Designing a minibinder for ThiS

How can a small helical protein grip a surface where greasy side chains alternate with hydroxyls, charges and exposed backbone? The nonpolar groups need covering, while any polar group that loses its water needs a new partner. This site on the thiamine biosynthesis protein ThiS, from Vibrionaceae, poses that problem for an 89-residue minibinder.

Target sequence: MAIIRIPTTMQKYTHHAVTVEVQGETVQAALEQLVTIHPELKQIIFSDNNQLKGYLNIFINEKNIREAEYLKTKISDDLELLLLPAVVGG

Starting binder: MSELERKVLERYRKAFKKYGLDDLEELAALIAEYYETAKTPEERLRNARRIFGNPGAPDMPEIKTVKEARRLKKLALKAAREEIERKRQ

Predicted structure:
């Protein structure tokens, strides 16, 4: 299982969990499971067209997924997905 | 405020104009409190560089310390809160 670290302001939607364990072979599958477990996160994480919100970045092992295969980036067990805001970006 | 800080603030203002009110409110909350998810001081500084810094942009300040990261956070929050207020009117 991979681990998603939940930003403090979103932890009220995860019943105060700091991390959520998720299954999935890709970043997209992991995020879809996250919002299945915690539905209130869906409108915070995903735009209306099922893309990641433009103000969110996800990092795996120091690498932004936008520099890899974005939501199709493959993940493995014990990986940690870090959600961070993007103040300046594309 | 310094000339560099004015340039940074204006860059943040431009970036935030593209977001709607609900997105800006969530982004401002994320900026304000993200530090609490970092496990170490080094991780906190690294994350701050990813959020507030812009490696490869010569007109953006380099973030070397937590104090510098906090200054950029204040500027980002100022710009975000200004745009939120503008959109509420």
């Amino acid at each position: 299982m991979a681990i998603i670290r939940i930003p403090t302001t979103m932890q009220k939607y995860t019943h105060h969990a700091v991390t959520v364990e998720v299954q999935g072979e890709t970043v997209q599958a992991a995020l879809e499971q996250l919002v299945t477990i915690h539905p209130e996160l869906k409108q915070i994480i995903f735009s209306d067209n099922n893309q990641l919100k433009g103000y969110l970045n996800i990092f795996i092992n120091e690498k932004n997924i936008r520099e890899a295969e974005y939501l199709k980036t493959k993940i493995s067990d014990d990986l940690e997905l870090l959600l961070l805001p993007a103040v300046v970006g594309g | 405020m310094s000339e560099l800080e004015r340039k940074v603030l204006e860059r943040y203002r431009k970036a935030f104009k593209k977001y709607g009110l609900d997105d800006l409110e969530e982004l401002a909350a994320l900026i304000a409190e993200y530090y609490e998810t970092a496990k170490t001081p080094e991780e906190r500084l690294r994350n701050a560089r990813r959020i507030f810094g812009n490696p490869g942009a010569p007109d953006m300040p380099e973030i070397k310390t937590v104090k510098e990261a906090r200054r950029l956070k204040k500027l980002a929050l100022k710009a975000a809160r200004e745009e939120i207020e503008r959109k509420r009117q």

All structures and shifts in binding described here come from computation, not experiment. Each step makes swaps in the current lead, which is initially the starting binder.

1. What does Y12F+D23N+E43F do? It underperforms badly in silico. On the binder's second helix, N23 offers target K53 a hydrogen bond where D23 makes a salt bridge. On the third, F43 gives up a salt bridge to target R5, and on the first, F12 keeps target V87 but loses V88. Removing charge pairs may contribute, though no swap is tested alone.

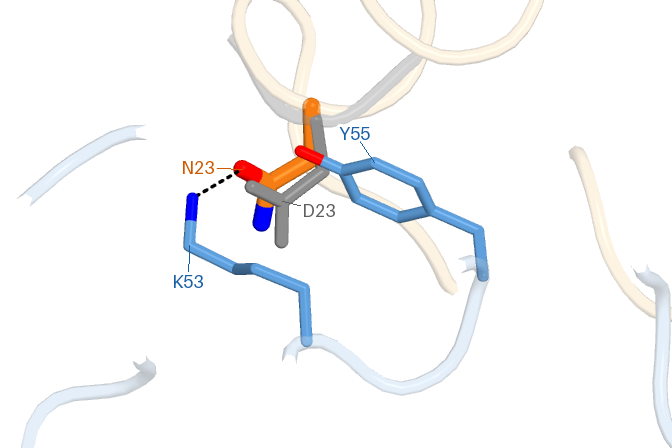
D23N beside target K53 and Y55, with the old side chain gray, the new one orange and target residues blue. Only one of the repeated predictions is pictured each time, with dashes for its possible hydrogen bonds; only those that persist from model to model count as bonds in the text.

2. How does E26Y+L30K+N47D fare? It is far inferior by the score, and its placement is too uncertain to read contacts from. In the current lead, L30 nestles among target P7, M10, Y55 and P85, E26 meets target I44 and Y55, and N47 meets target L84. Burying a charged lysine in the nonpolar hollow is a plausible cost.

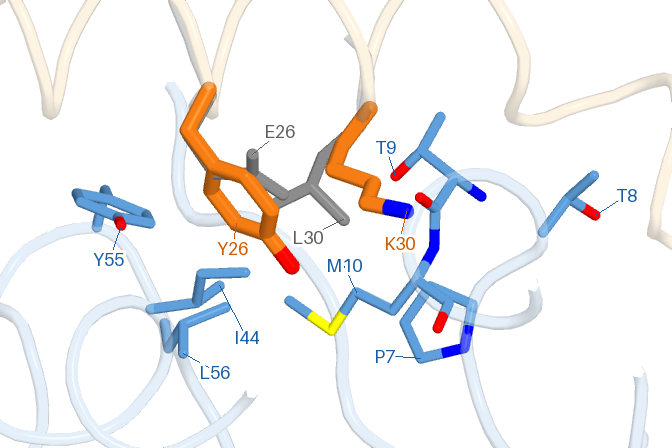
L30K and E26Y laid onto the earlier pose, near target P7, M10, I44 and Y55.

3. What follows from Y19N+A57G? The pair underperforms in silico. From a binder loop, Y19 lies against target G54 and Y55 and hydrogen-bonds to the G54 backbone, whereas N19 only grazes Y55. Binder position 57 has no lasting contact either way, but glycine could loosen its loop, so either swap may matter.

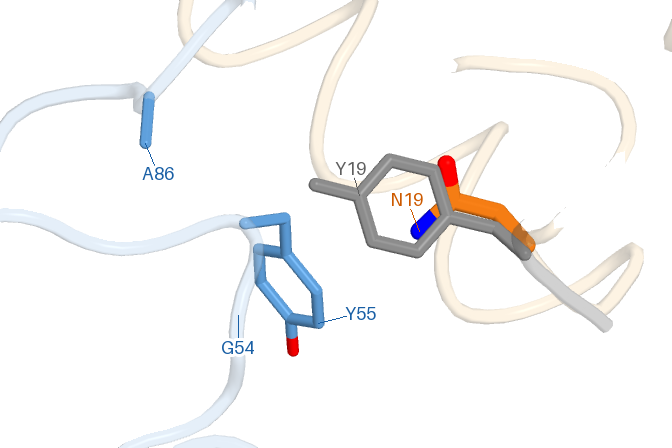
Y19N with target G54, Y55 and A86.

4. And Y19I+N47I? This is inferior by the score. Binder I19 has no hydroxyl for the target G54 backbone and hardly reaches Y55, while I47 loses the asparagine's contact with target L84. Greasier side chains apparently bring little when they fail to meet the surface.

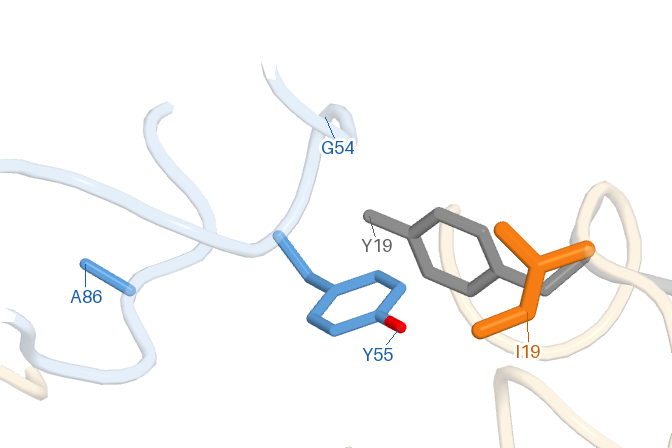
Y19I beside target G54, Y55 and A86.

5. Where does E33I+E36L+A76E land? It underperforms by a wide margin in silico, with no reliable bound arrangement. In the current lead, E33 touches target T9, E36 hydrogen-bonds to target T8, and A76, on the fourth helix, touches target V87. The swaps may mismatch both patches, setting hydrocarbon beside hydroxyls and a charge beside valine.

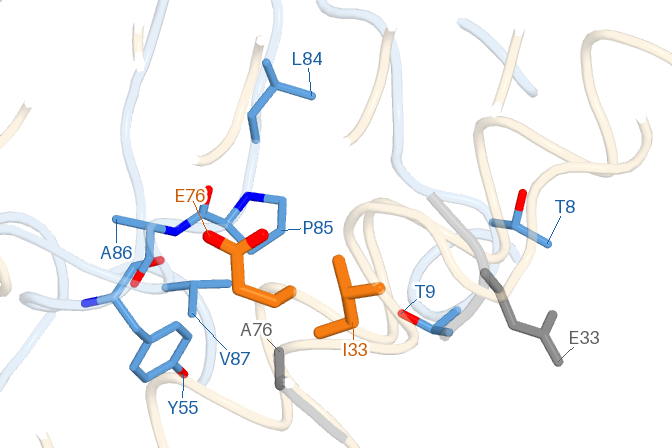
E33I and A76E laid onto the earlier pose, with target T8, T9 and V87 among the residues drawn.

6. What comes of A15S+E26M? It outperforms the starting binder in silico and becomes the current lead. On the first helix, S15 hydrogen-bonds to the backbone of target V87, a residue that alanine only brushes. On the second, M26 keeps target I44 and Y55 and adds T9. A flexible, uncharged chain probably suits this patch better than glutamate, but the credit cannot be divided.

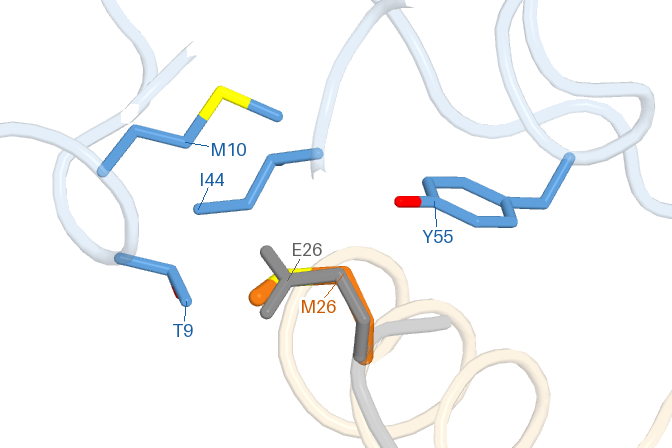
E26M among target T9, M10, I44 and Y55.

7. How does E33M+R50I compare? By the score it is much inferior. Binder M33 still touches target T9 but loses glutamate's hydrogen bonds to T8 and T9. On the third helix, I50 keeps target F59 and L84, yet forfeits arginine's salt bridge to E62 and its bond to the N61 backbone. Nonpolar contact alone seems a poor replacement for these polar links.

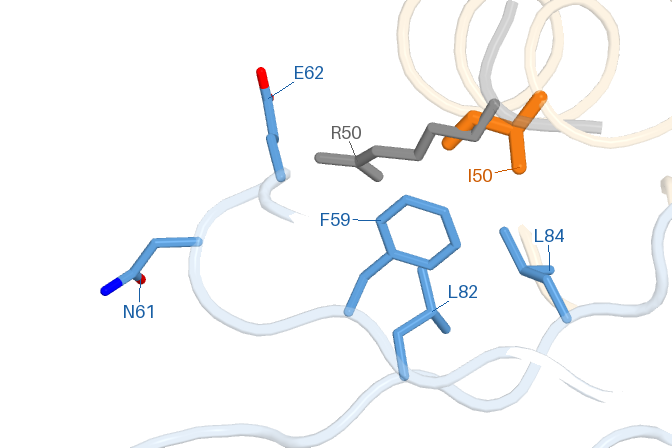
R50I with target F59, N61, E62 and L84.

8. What about M26F+N54Q? It is about level in silico, so the current lead stays. Binder F26 adds target M10 to methionine's contacts, and loop residue Q54 rests on target V88, which asparagine scarcely reaches. The extra contact brings no clear predicted gain.

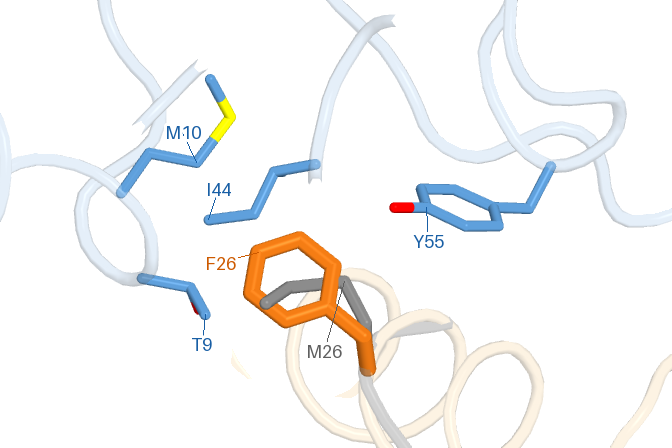
M26F beside target T9, M10, I44 and Y55.

9. What does R46E+N54D change? Little by the score, and it is not kept. On the third helix, E46 abandons arginine's salt bridge to target E62, and binder D54 loses a faint touch on target V88. That bridge looks dispensable, perhaps because binder R50 also pairs with E62.

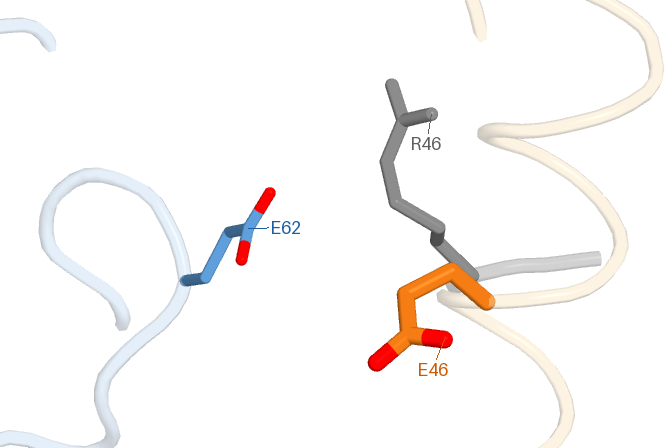
R46E with target E62.

10. How does Y19A+L27I+E33Q do? It roughly matches the current lead in silico and is set aside. Binder A19 leaves target G54 and Y55, I27 keeps target Y55 but loses P85, and Q33 retains a hydrogen bond to target T9. New backbone bonds from binder A29 and T37 to target T9 and R5 may compensate. Evidently Y19 can be spared in some combinations.

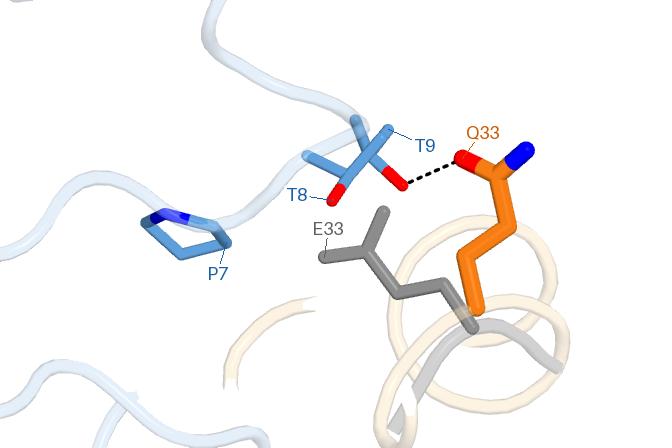
E33Q near target P7, T8 and T9.

11. What results from S15A+M26F+A57G? The variant underperforms in silico. Binder A15 cannot make serine's bond to the target V87 backbone, F26 again adds target M10, and G57 has no stable contact. Since F26 is tolerated in step 8, suspicion falls on the missing hydroxyl or on the glycine, which also appears in step 3.

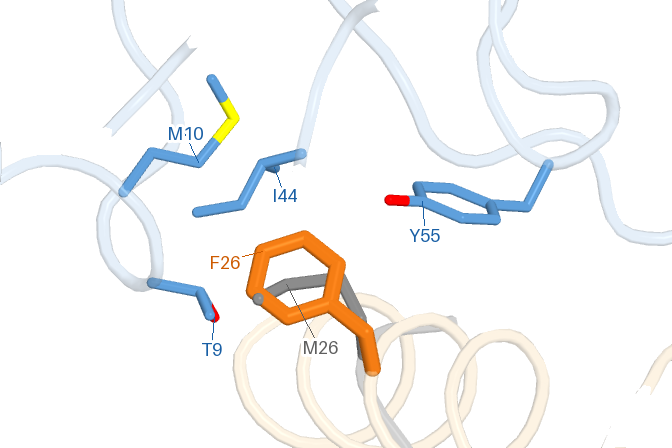
M26F with target T9, M10, I44 and Y55.

12. Where does F16L+K18F+I51W stand? It is inferior by the score. On the first helix, L16 loses phenylalanine's contact with target V87, and F18 loses a glancing one with target G89. On the third, W51 leaves target L84, although its backbone bonds to target V87 and V88. The lost packing may outweigh those bonds.

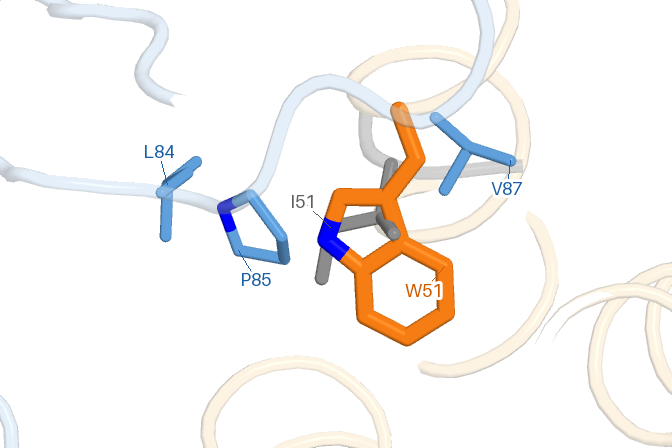
I51W beside target L84, P85 and V87.

13. What is the effect of L30V+I51M? It underperforms severely in silico. The shorter V30 touches target T9 and P85 but no longer reaches P7, M10 or Y55. Binder M51 gains a backbone bond to target V87 while losing isoleucine's packing against L84, P85 and V87. Both swaps stay nonpolar, which suggests that length and shape matter here.

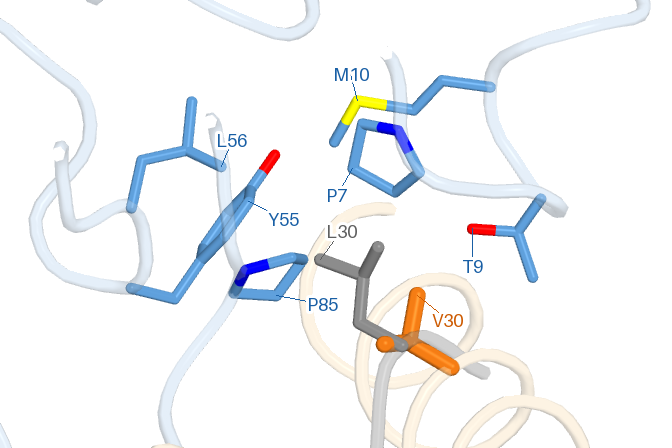
L30V among target P7, T9, M10, Y55 and P85.

14. How does Y34F+M60Q turn out? Superior by the score, it becomes the current lead. On the second helix, Y34 has no lasting target contact, but F34 settles against target P7, L84 and P85. Shedding the hydroxyl plausibly lets the ring enter this nonpolar patch. Loop residue Q60 loses a slight touch on target V88 and may also contribute. The gain comes although binder S15 loses its hydrogen bond.

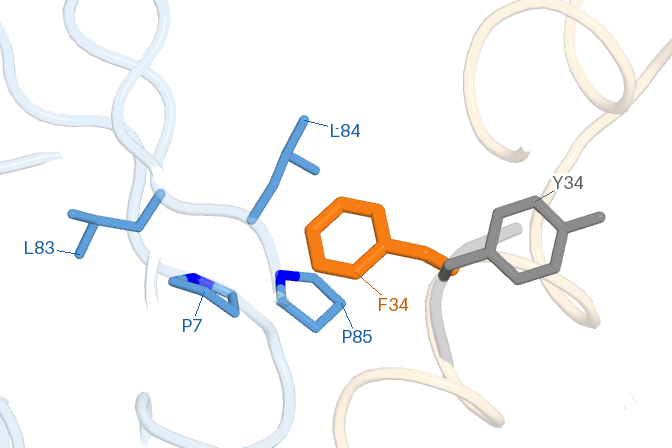
Y34F with target P7, L83, L84 and P85.

15. What happens with V66L+A80L+R86K? It outperforms the current lead in silico and replaces it. All three positions lie on the fourth helix and have no stable target contact before or after, so their contacts do not explain the result. An indirect effect is possible: binder S15 regains its bond to target V87, Y19 bonds to the target Y55 backbone, and L30 again touches Y55.

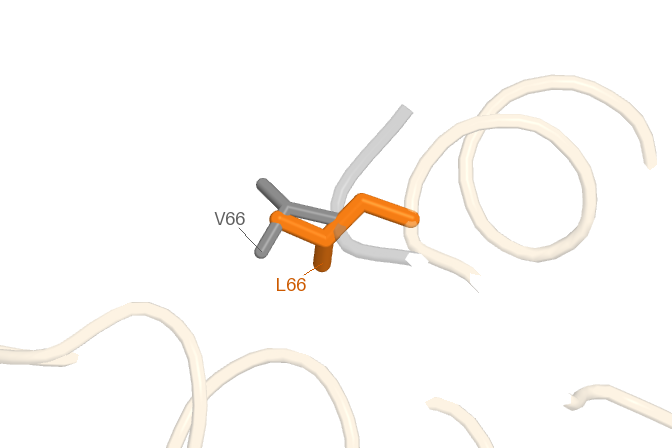
V66L, with no target residue near enough to draw.

16. And Y35F+E36V? This pair is inferior by the score. Neither second-helix position steadily touches the target in either design. Elsewhere, binder M26 loses target M10 and binder F34 loses target P7, so the swaps may disturb how the helix sits.

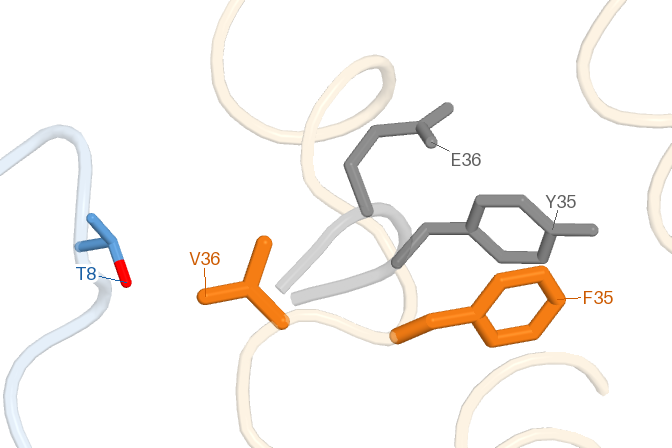
E36V and Y35F near target T8, with the old binder laid onto the new pose.

17. What does Y19Q+L27I+R46Y yield? It underperforms heavily in silico. Binder Q19 loses tyrosine's packing and backbone bonds at target G54 and Y55, I27 loses target P85, and Y46 merely skims target N61 and E62. Similar losses at binder positions 19 and 27 are tolerated in step 10, so their cost may depend on the replacement and the surrounding sequence.

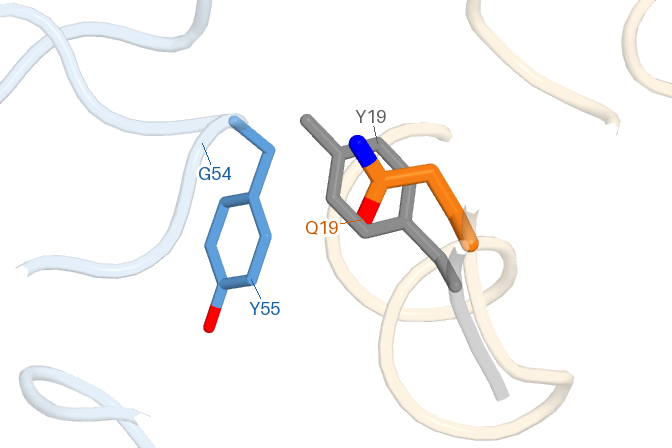
Y19Q beside target G54 and Y55.

The best design comes from step 15, carries A15S+E26M+Y34F+M60Q+V66L+A80L+R86K, and is far superior to the start by the score.

Final binder: MSELERKVLERYRKSFKKYGLDDLEMLAALIAEFYETAKTPEERLRNARRIFGNPGAPDQPEIKTLKEARRLKKLALKALREEIEKKRQ

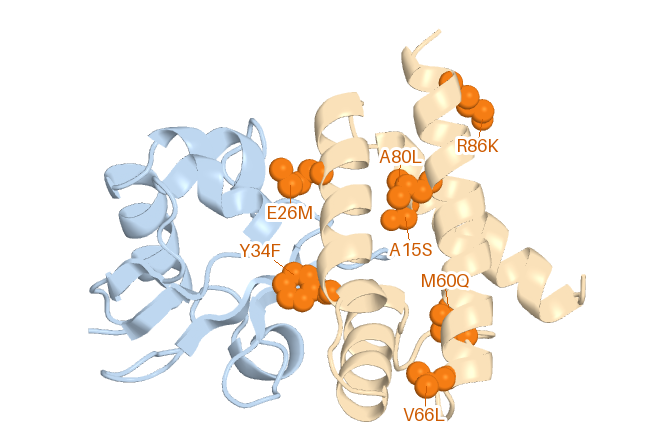
The final complex, with the target pale blue, the binder pale orange and side chains that differ from the start as orange spheres.

What, then, does this target want? The predictions favor a nonpolar face on the binder's second helix: methionine or phenylalanine at 26, leucine at 30 and phenylalanine at 34, supported by L27 and I31. Together these cover target P7, M10, I44, Y55, L84 and P85. Binder Y12, F16, I51 and F52 surround V87 in the target's tail.

Around that core, the predictions favor matched polar groups. Binder S15 and Y19 offer hydroxyls to target backbone, although Y19 is not always needed. Position 33 suits glutamate, or perhaps glutamine, beside target T8 and T9, while binder D23 and R50 pair with target K53 and E62. The fourth-helix set of L66, L80 and K86 is favored without touching the target.

Because every swap is tested in company, the warnings are inferences: avoid charging or shortening binder position 30, replacing the branched I51, putting glycine at 57, or trading the polar partners at 33 and 50 for purely greasy side chains.